Student: The target is a HEAT repeat domain-containing protein with this sequence: MNGNGNNFSNWEGEAFEEMLFDYLDNGYLENIITFFEHEPEQIKLIPKMLADERLRVKVGAFAIIEELKVKNPVALQEIVPDIIKLLNSKEKNVRGDAAYALEIIGNKEARPALIEALTKEEDPQVKEFIEDALKSIQ

The starting design is a 67-residue minibinder: SKEELEAQKERLIKLYKRELRALKHSLKFAEESGDPEKVEEVLSVKPEIREKYQPEIAFYEYLIEKV

Backbone model:
Amino acid sequence: MNGNGNNFSNWEGEAFEEMLFDYLDNGYLENIITFFEHEPEQIKLIPKMLADERLRVKVGAFAIIEELKVKNPVALQEIVPDIIKLLNSKEKNVRGDAAYALEIIGNKEARPALIEALTKEEDPQVKEFIEDALKSIQ
Amino acid sequence: SKEELEAQKERLIKLYKRELRALKHSLKFAEESGDPEKVEEVLSVKPEIREKYQPEIAFYEYLIEKV
């Protein structure tokens, strides 16, 4: 009986999220793209995927961002603030990945955050990614 | 139909290229870090991505040629 099972969805949300990330880690990119087409509110998970330690999860997230730029650019714009927050991550790889994701998305509203991040950034590789994003975003 | 087969092939090529671009970004990061273990990790994923896509693309190319 599923009519009033919305409390199950909150409890299962963490287990479901873990399953999605495991799917990406195992290379099931098309399955996750299809899921986001049917559940567009779940696109909010993409910033978490960018912050994941597993390389295949990050590779999948970038590919999904490119797909959404074509198929659902409005929903993609809604996650830009959460990706901007990743520019403040303690991990340089996450900061660099965030800058690259913002470059792919191309939202000019991210420029002020990228400029601020550049002034604070001390890692030369991350600086380069931020500068590349600023050159691409107008 | 031939149009449907071409569309499936092009979808696979598109996704393949997207994964390779993401991997190229990760490789640049790893190379500039100077950590050979991170470079090796990234390089180990490239054949996995290739084996995911190239056989399927070749199969669709074969089917298209037979139509």

Where do they meet?

Tutor: On a mostly helical surface. Binder helix 1 runs across the target's hydrophobic L29, V59, F62, Y100 and F129, with acidic target residues such as E30, E66, E67 and E128 alongside. Helix 2 covers target L55 and R56. All structures here are predicted, and each mutation's effect is inferred from the modelled interface rather than measured.

Student: Each binder mutant is compared with the parent sequence, the best design so far. What does S33H do, in helix 1?

Tutor: Computed binding stays about level, so the parent sequence is unchanged. S33 only grazes target K92 and Q125. Histidine rests against both and hydrogen bonds to target D123, but binder F29 loses contact with target G96. The gain and loss may offset each other.

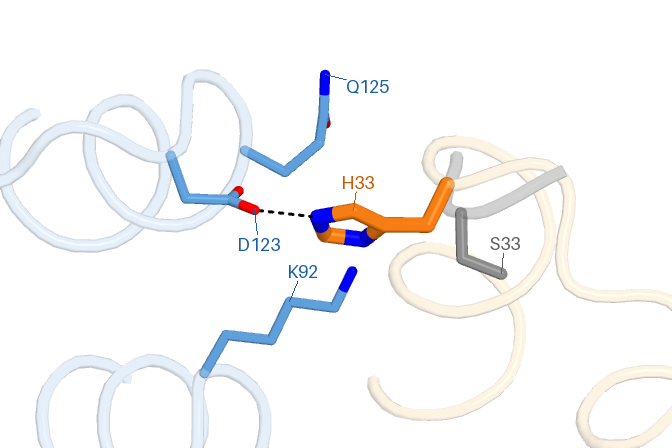
S33H beside target K92, D123 and Q125, with the old side chain gray, the new one orange and target residues blue. The close-ups each come from a single predicted structure, whose polar contacts are dashed; the text goes by what most predictions agree on, which may be fewer bonds.

Student: What about V45A, in helix 2?

Tutor: It sends computed binding far down, and valine stays. V45 lies against target L55 and R56, whereas the mutant cannot be placed reliably on the target. Alanine is probably too short to cover the leucine and the nonpolar stem of the arginine.

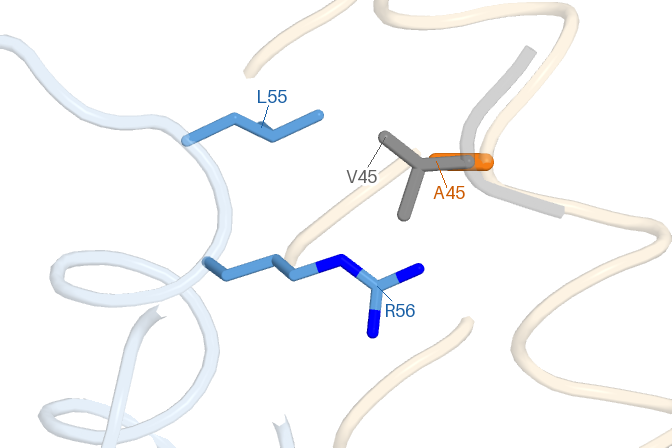
V45A with target L55 and R56.

Student: How does R18N fare, in helix 1?

Tutor: There is little change in computed binding, and it is not adopted. R18 touches target A63 and forms salt bridges with target E66 and E67. Asparagine gives up the bridges, still touches A63 and E66, and hydrogen bonds to the A63 backbone. That suggests the bridges are replaceable.

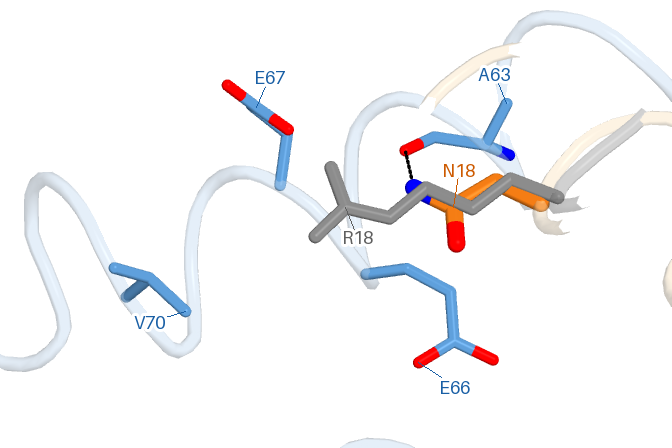
R18N among target A63, E66, E67 and V70.

Student: And E41K, in helix 2?

Tutor: Computed binding goes down sharply, so glutamate is retained. E41 only brushes target L55, and the mutant has no dependable bound structure, so the contacts do not explain the drop. Reversing a charge may have effects beyond the residues it touches.

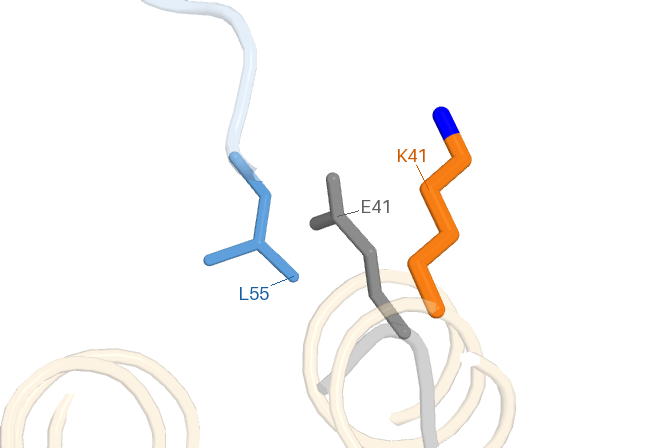
E41K next to target L55.

Student: What happens with H25S, in helix 1?

Tutor: Computed binding falls a long way, and the mutation is rejected. H25 sits against the target's aromatic F62, Y100 and F129 while hydrogen bonding to target D97. The mutant's placement is uncertain, but a small serine seems unlikely to replace a ring that supplies both packing and a polar contact.

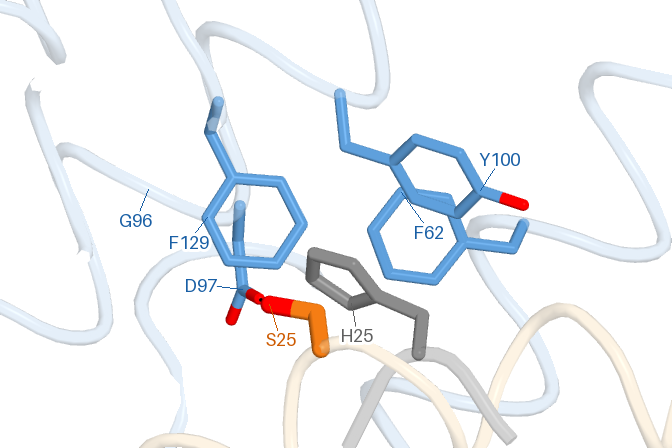
H25S with target F62, D97, Y100 and F129.

Student: One helical turn along, what does F29H do?

Tutor: It takes computed binding steeply down, so F29 stays. Phenylalanine nestles among target K92, N93, G96, Q125, V126 and F129. With histidine, no trustworthy arrangement emerges. Its smaller, more polar ring presumably fills that space less well and costs more to remove from water.

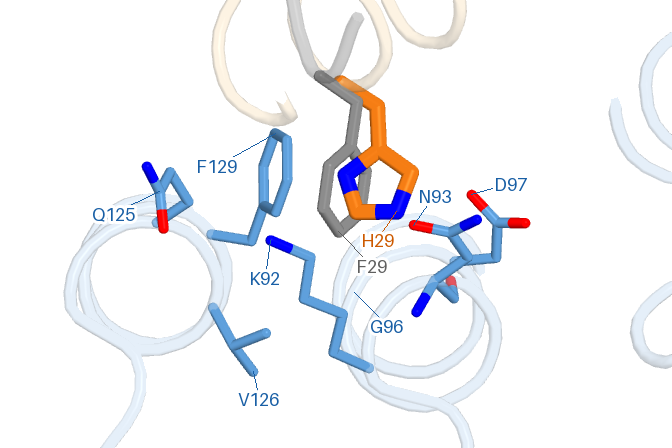
F29H surrounded by target K92, N93, G96, Q125, V126 and F129.

Student: What does R18A give?

Tutor: Computed binding goes up, and R18A enters the parent sequence. Alanine keeps the contact with target A63 and sheds the salt bridges to target E66 and E67. Since asparagine also loses them and only breaks even, the benefit may come from a compact, helix-favoring side chain where the helices lie close together.

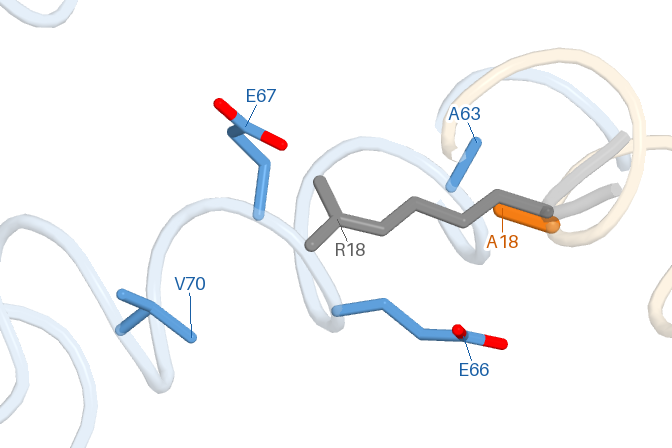
R18A facing target A63, E66, E67 and V70.

Student: With A18 in place, what about Y53F, in helix 2?

Tutor: That brings computed binding down, and tyrosine is kept. Either ring merely skims target L29. In the mutant, however, binder E56 sits close to target E30, pairing two negative charges. Removing the hydroxyl may therefore do its harm indirectly, through a small shift nearby.

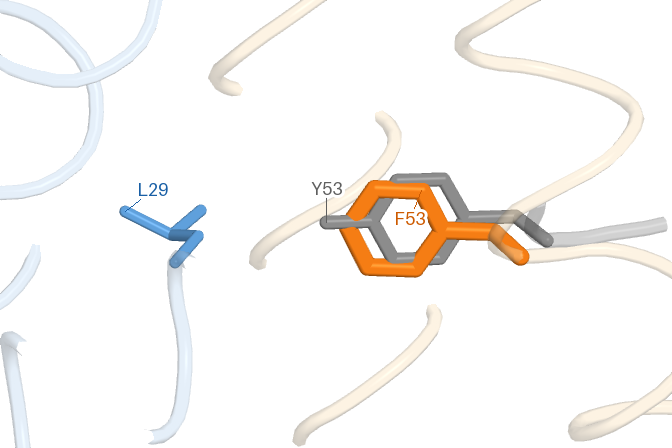
Y53F near target L29.

Student: And K28E, in helix 1?

Tutor: Computed binding goes down, so lysine remains. In the parent sequence, K28 lies along target Q125 and F129 and forms a salt bridge with target E128. The mutant's contacts are too uncertain to describe, but glutamate would be expected to turn that attraction into repulsion.

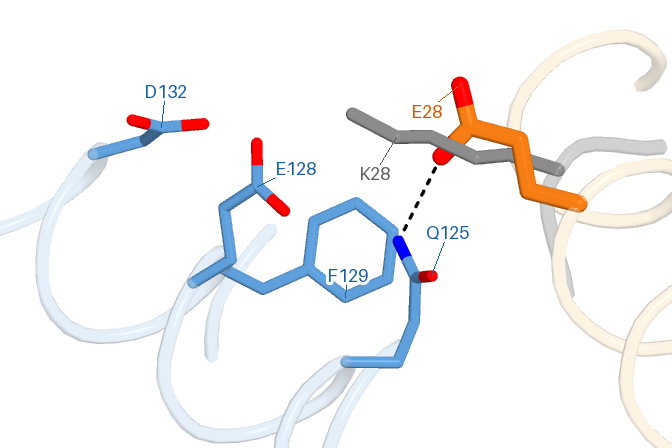
K28E with target Q125, E128, F129 and D132.

Student: How does K14R compare, earlier in that helix?

Tutor: Computed binding goes up by a large margin, and the mutation is carried forward. Arginine preserves lysine's salt bridge to target E67 and adds packing against target V70, despite approaching the target's positive K71. Elsewhere, binder R11 switches its bridge from target E30 to E37, and binder K28 loses its bridge to target E128. Arginine's longer reach and broad charged tip may seat this end of the helix better.

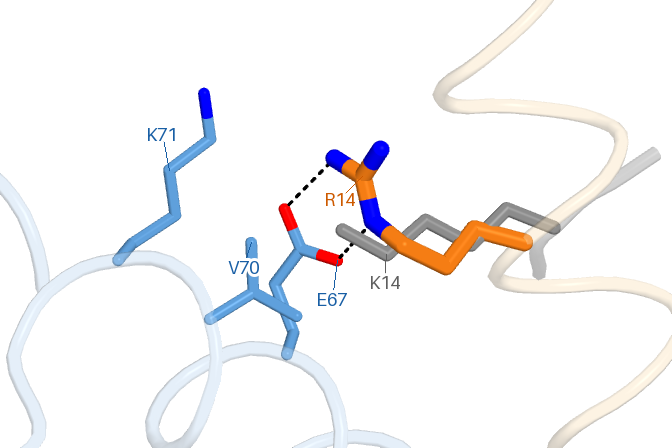
K14R beside target E67, V70 and K71.

Student: What is the result for F29Y?

Tutor: Down goes computed binding, and phenylalanine stays. Tyrosine gains a hydrogen bond to the backbone of target G96 and still meets target N93, Q125 and F129, but loses K92 and V126. Together with F29H, this suggests that the pocket prefers the shape and nonpolar character of phenylalanine.

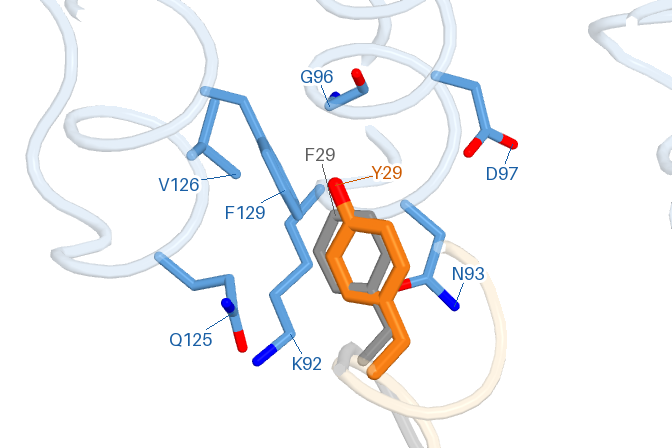
F29Y among target K92, N93, G96, Q125, V126 and F129.

Student: And L12H, in helix 1?

Tutor: Computed binding hardly moves, so the parent sequence keeps leucine. L12 makes only glancing contact with target E30, while histidine leans on it and forms a hydrogen bond. Such a bond may do little more than replace those both groups make with water.

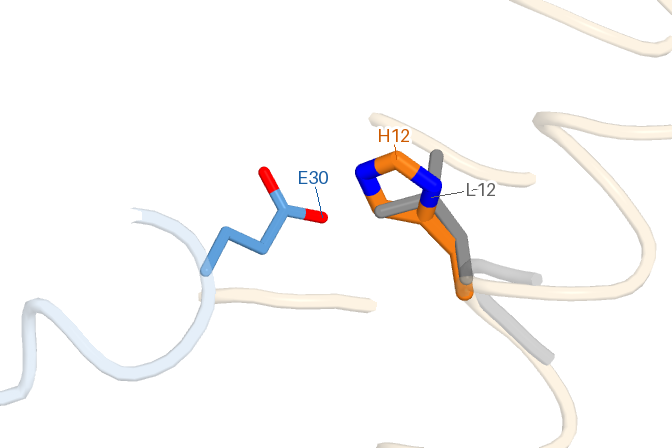
L12H next to target E30.

Student: What does L15E do, a turn further on?

Tutor: Computed binding drops heavily, and the mutant is discarded. L15 fits against target L29, E30, I33 and E67, and no convincing complex is predicted with glutamate. The likely problem is twofold: a charge faces hydrophobic side chains, and the neighboring target glutamates repel it.

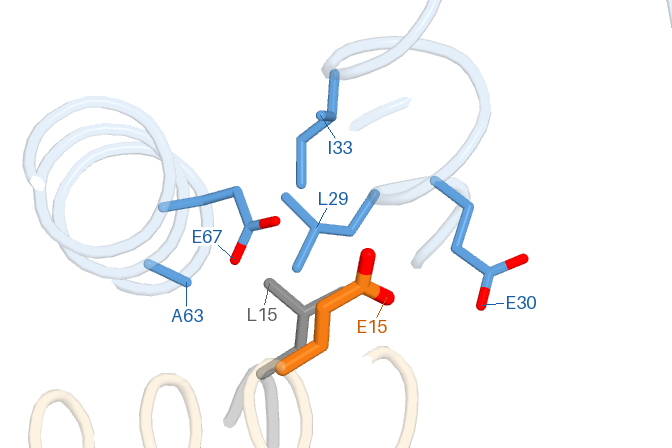
L15E with target L29, E30, I33 and E67.

Student: What about S33H on the current parent sequence?

Tutor: This time computed binding goes up, and H33 is adopted. Serine has no persistent contact here, whereas histidine reaches target K92, D123 and Q125 and hydrogen bonds to D123. As before, binder F29 loses target G96, but now binder K28 regains its bridge to target E128. Histidine's own contacts match the earlier mutant's, so its value seems to depend on the background, which now includes R18A+K14R.

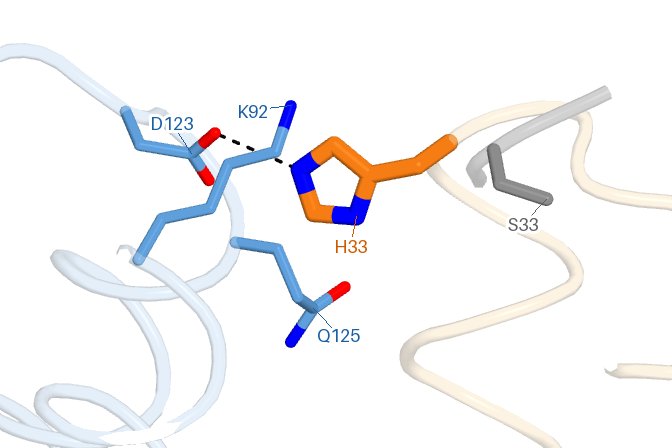
S33H against target K92, D123 and Q125.

Student: How does R11Y+F59E fare, with one mutation in each helix?

Tutor: The pair moves computed binding up, and both join the parent sequence. In helix 1, position 11 trades a salt bridge with target E37 for tyrosine packing against target E30 and E67, plausibly on their nonpolar stems. In helix 2, neither F59 nor E59 keeps any regular contact with the target. The visible change is at position 11, but neither mutation appears alone, so the credit cannot be divided.

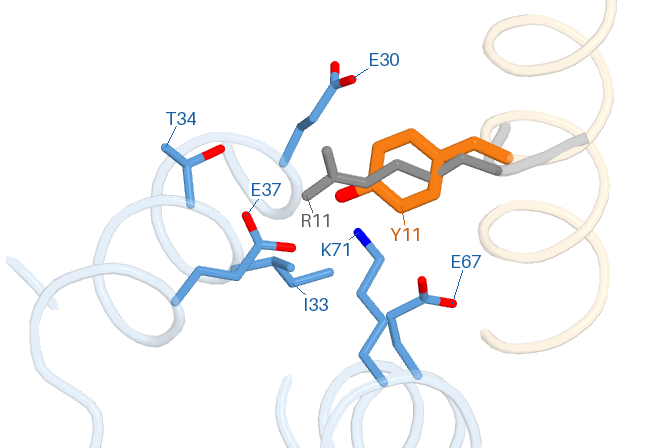
R11Y with target E30, I33, E37 and E67.

Student: And L23K, in helix 1?

Tutor: Computed binding goes far down, so leucine is retained. L23 rests on target V59, and the lysine mutant has no reliable docked position. Pressing a charged side chain against a valine, which cannot compensate for the charge, is probably costly.

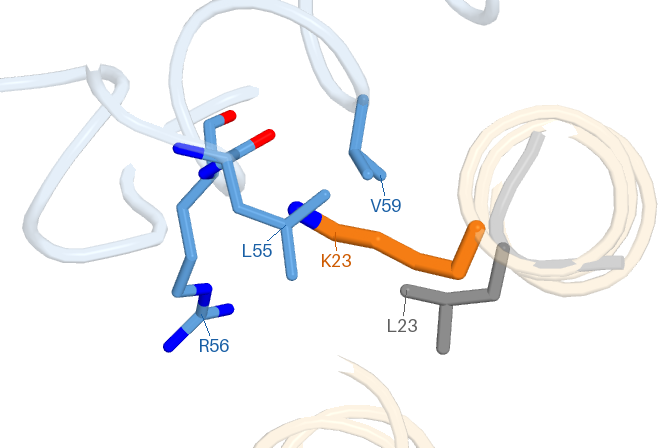
L23K laid onto the earlier design's pose, with target L55, R56 and V59.

Student: What happens with R14K?

Tutor: The reversal brings computed binding down, and R14 stays. Both residues bridge to target E67, and lysine avoids the close approach to target K71. Yet binder Y11 and L15 lose their packing against E67, and binder A18 loses its contact with target E66. This supports the idea that arginine helps its neighbors settle against the target.

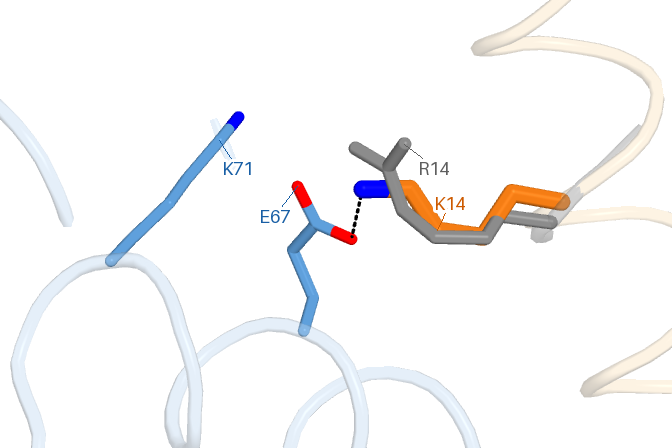
R14K beside target E67 and K71.

Student: What about E6I, near the start of helix 1?

Tutor: Computed binding is essentially unchanged, and the mutation is left out. Neither glutamate nor isoleucine makes lasting contact with the target, so the added hydrophobic surface apparently has nothing to cover.

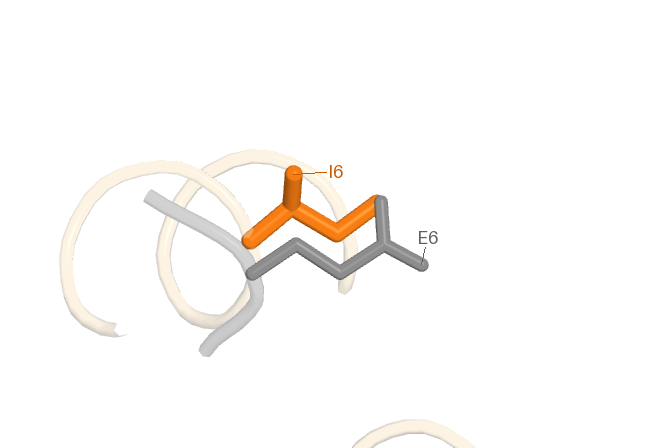
E6I, with no target residue close enough to be drawn.

Student: Which design comes out best overall?

Tutor: The one carrying R11Y+K14R+R18A+S33H+F59E. Its computed binding is far above the starting design's, and its interface is predicted with confidence. Its sequence is: SKEELEAQKEYLIRLYKAELRALKHSLKFAEEHGDPEKVEEVLSVKPEIREKYQPEIAEYEYLIEKV

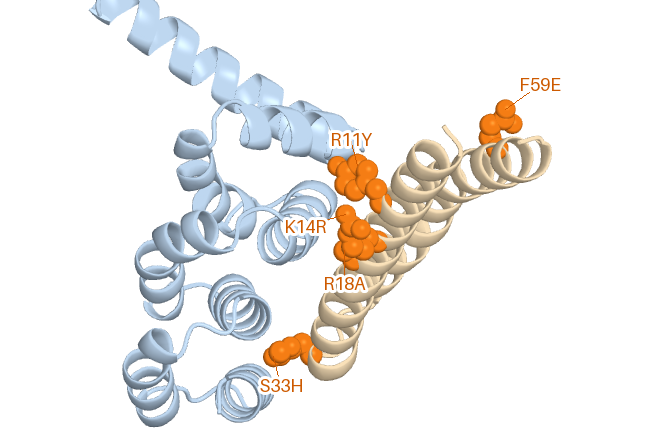
The whole final complex, with the target pale blue, the binder pale orange and side chains that differ from the start as orange spheres.

Student: So what does this target want from a binder?

Tutor: The predictions favor a nonpolar core: binder L15 against target L29 and I33, binder L23 against target V59, and binder V45 against target L55 and R56. They also favor particular rings, with binder H25 joining the target's aromatic cluster to its D97, and binder F29 filling the pocket beside target V126 and F129.

Around that core, they prefer a small alanine at binder position 18, arginine at 14 facing target E67, and lysine at 28 facing target E128. Histidine at 33, reaching target D123, helps in the later background, while tyrosine at 11 is supported only together with E59. Binder E41 and Y53 are worth keeping, although their direct contacts do not say why.

The predictions argue against putting charges at binder positions 15 or 23, shrinking 25 or 45, making 29 more polar, or reversing the charge at 28 or 41. An extra hydrogen bond or salt bridge is no guarantee of higher computed binding, and polar contacts appear most useful when the surrounding packing is largely preserved.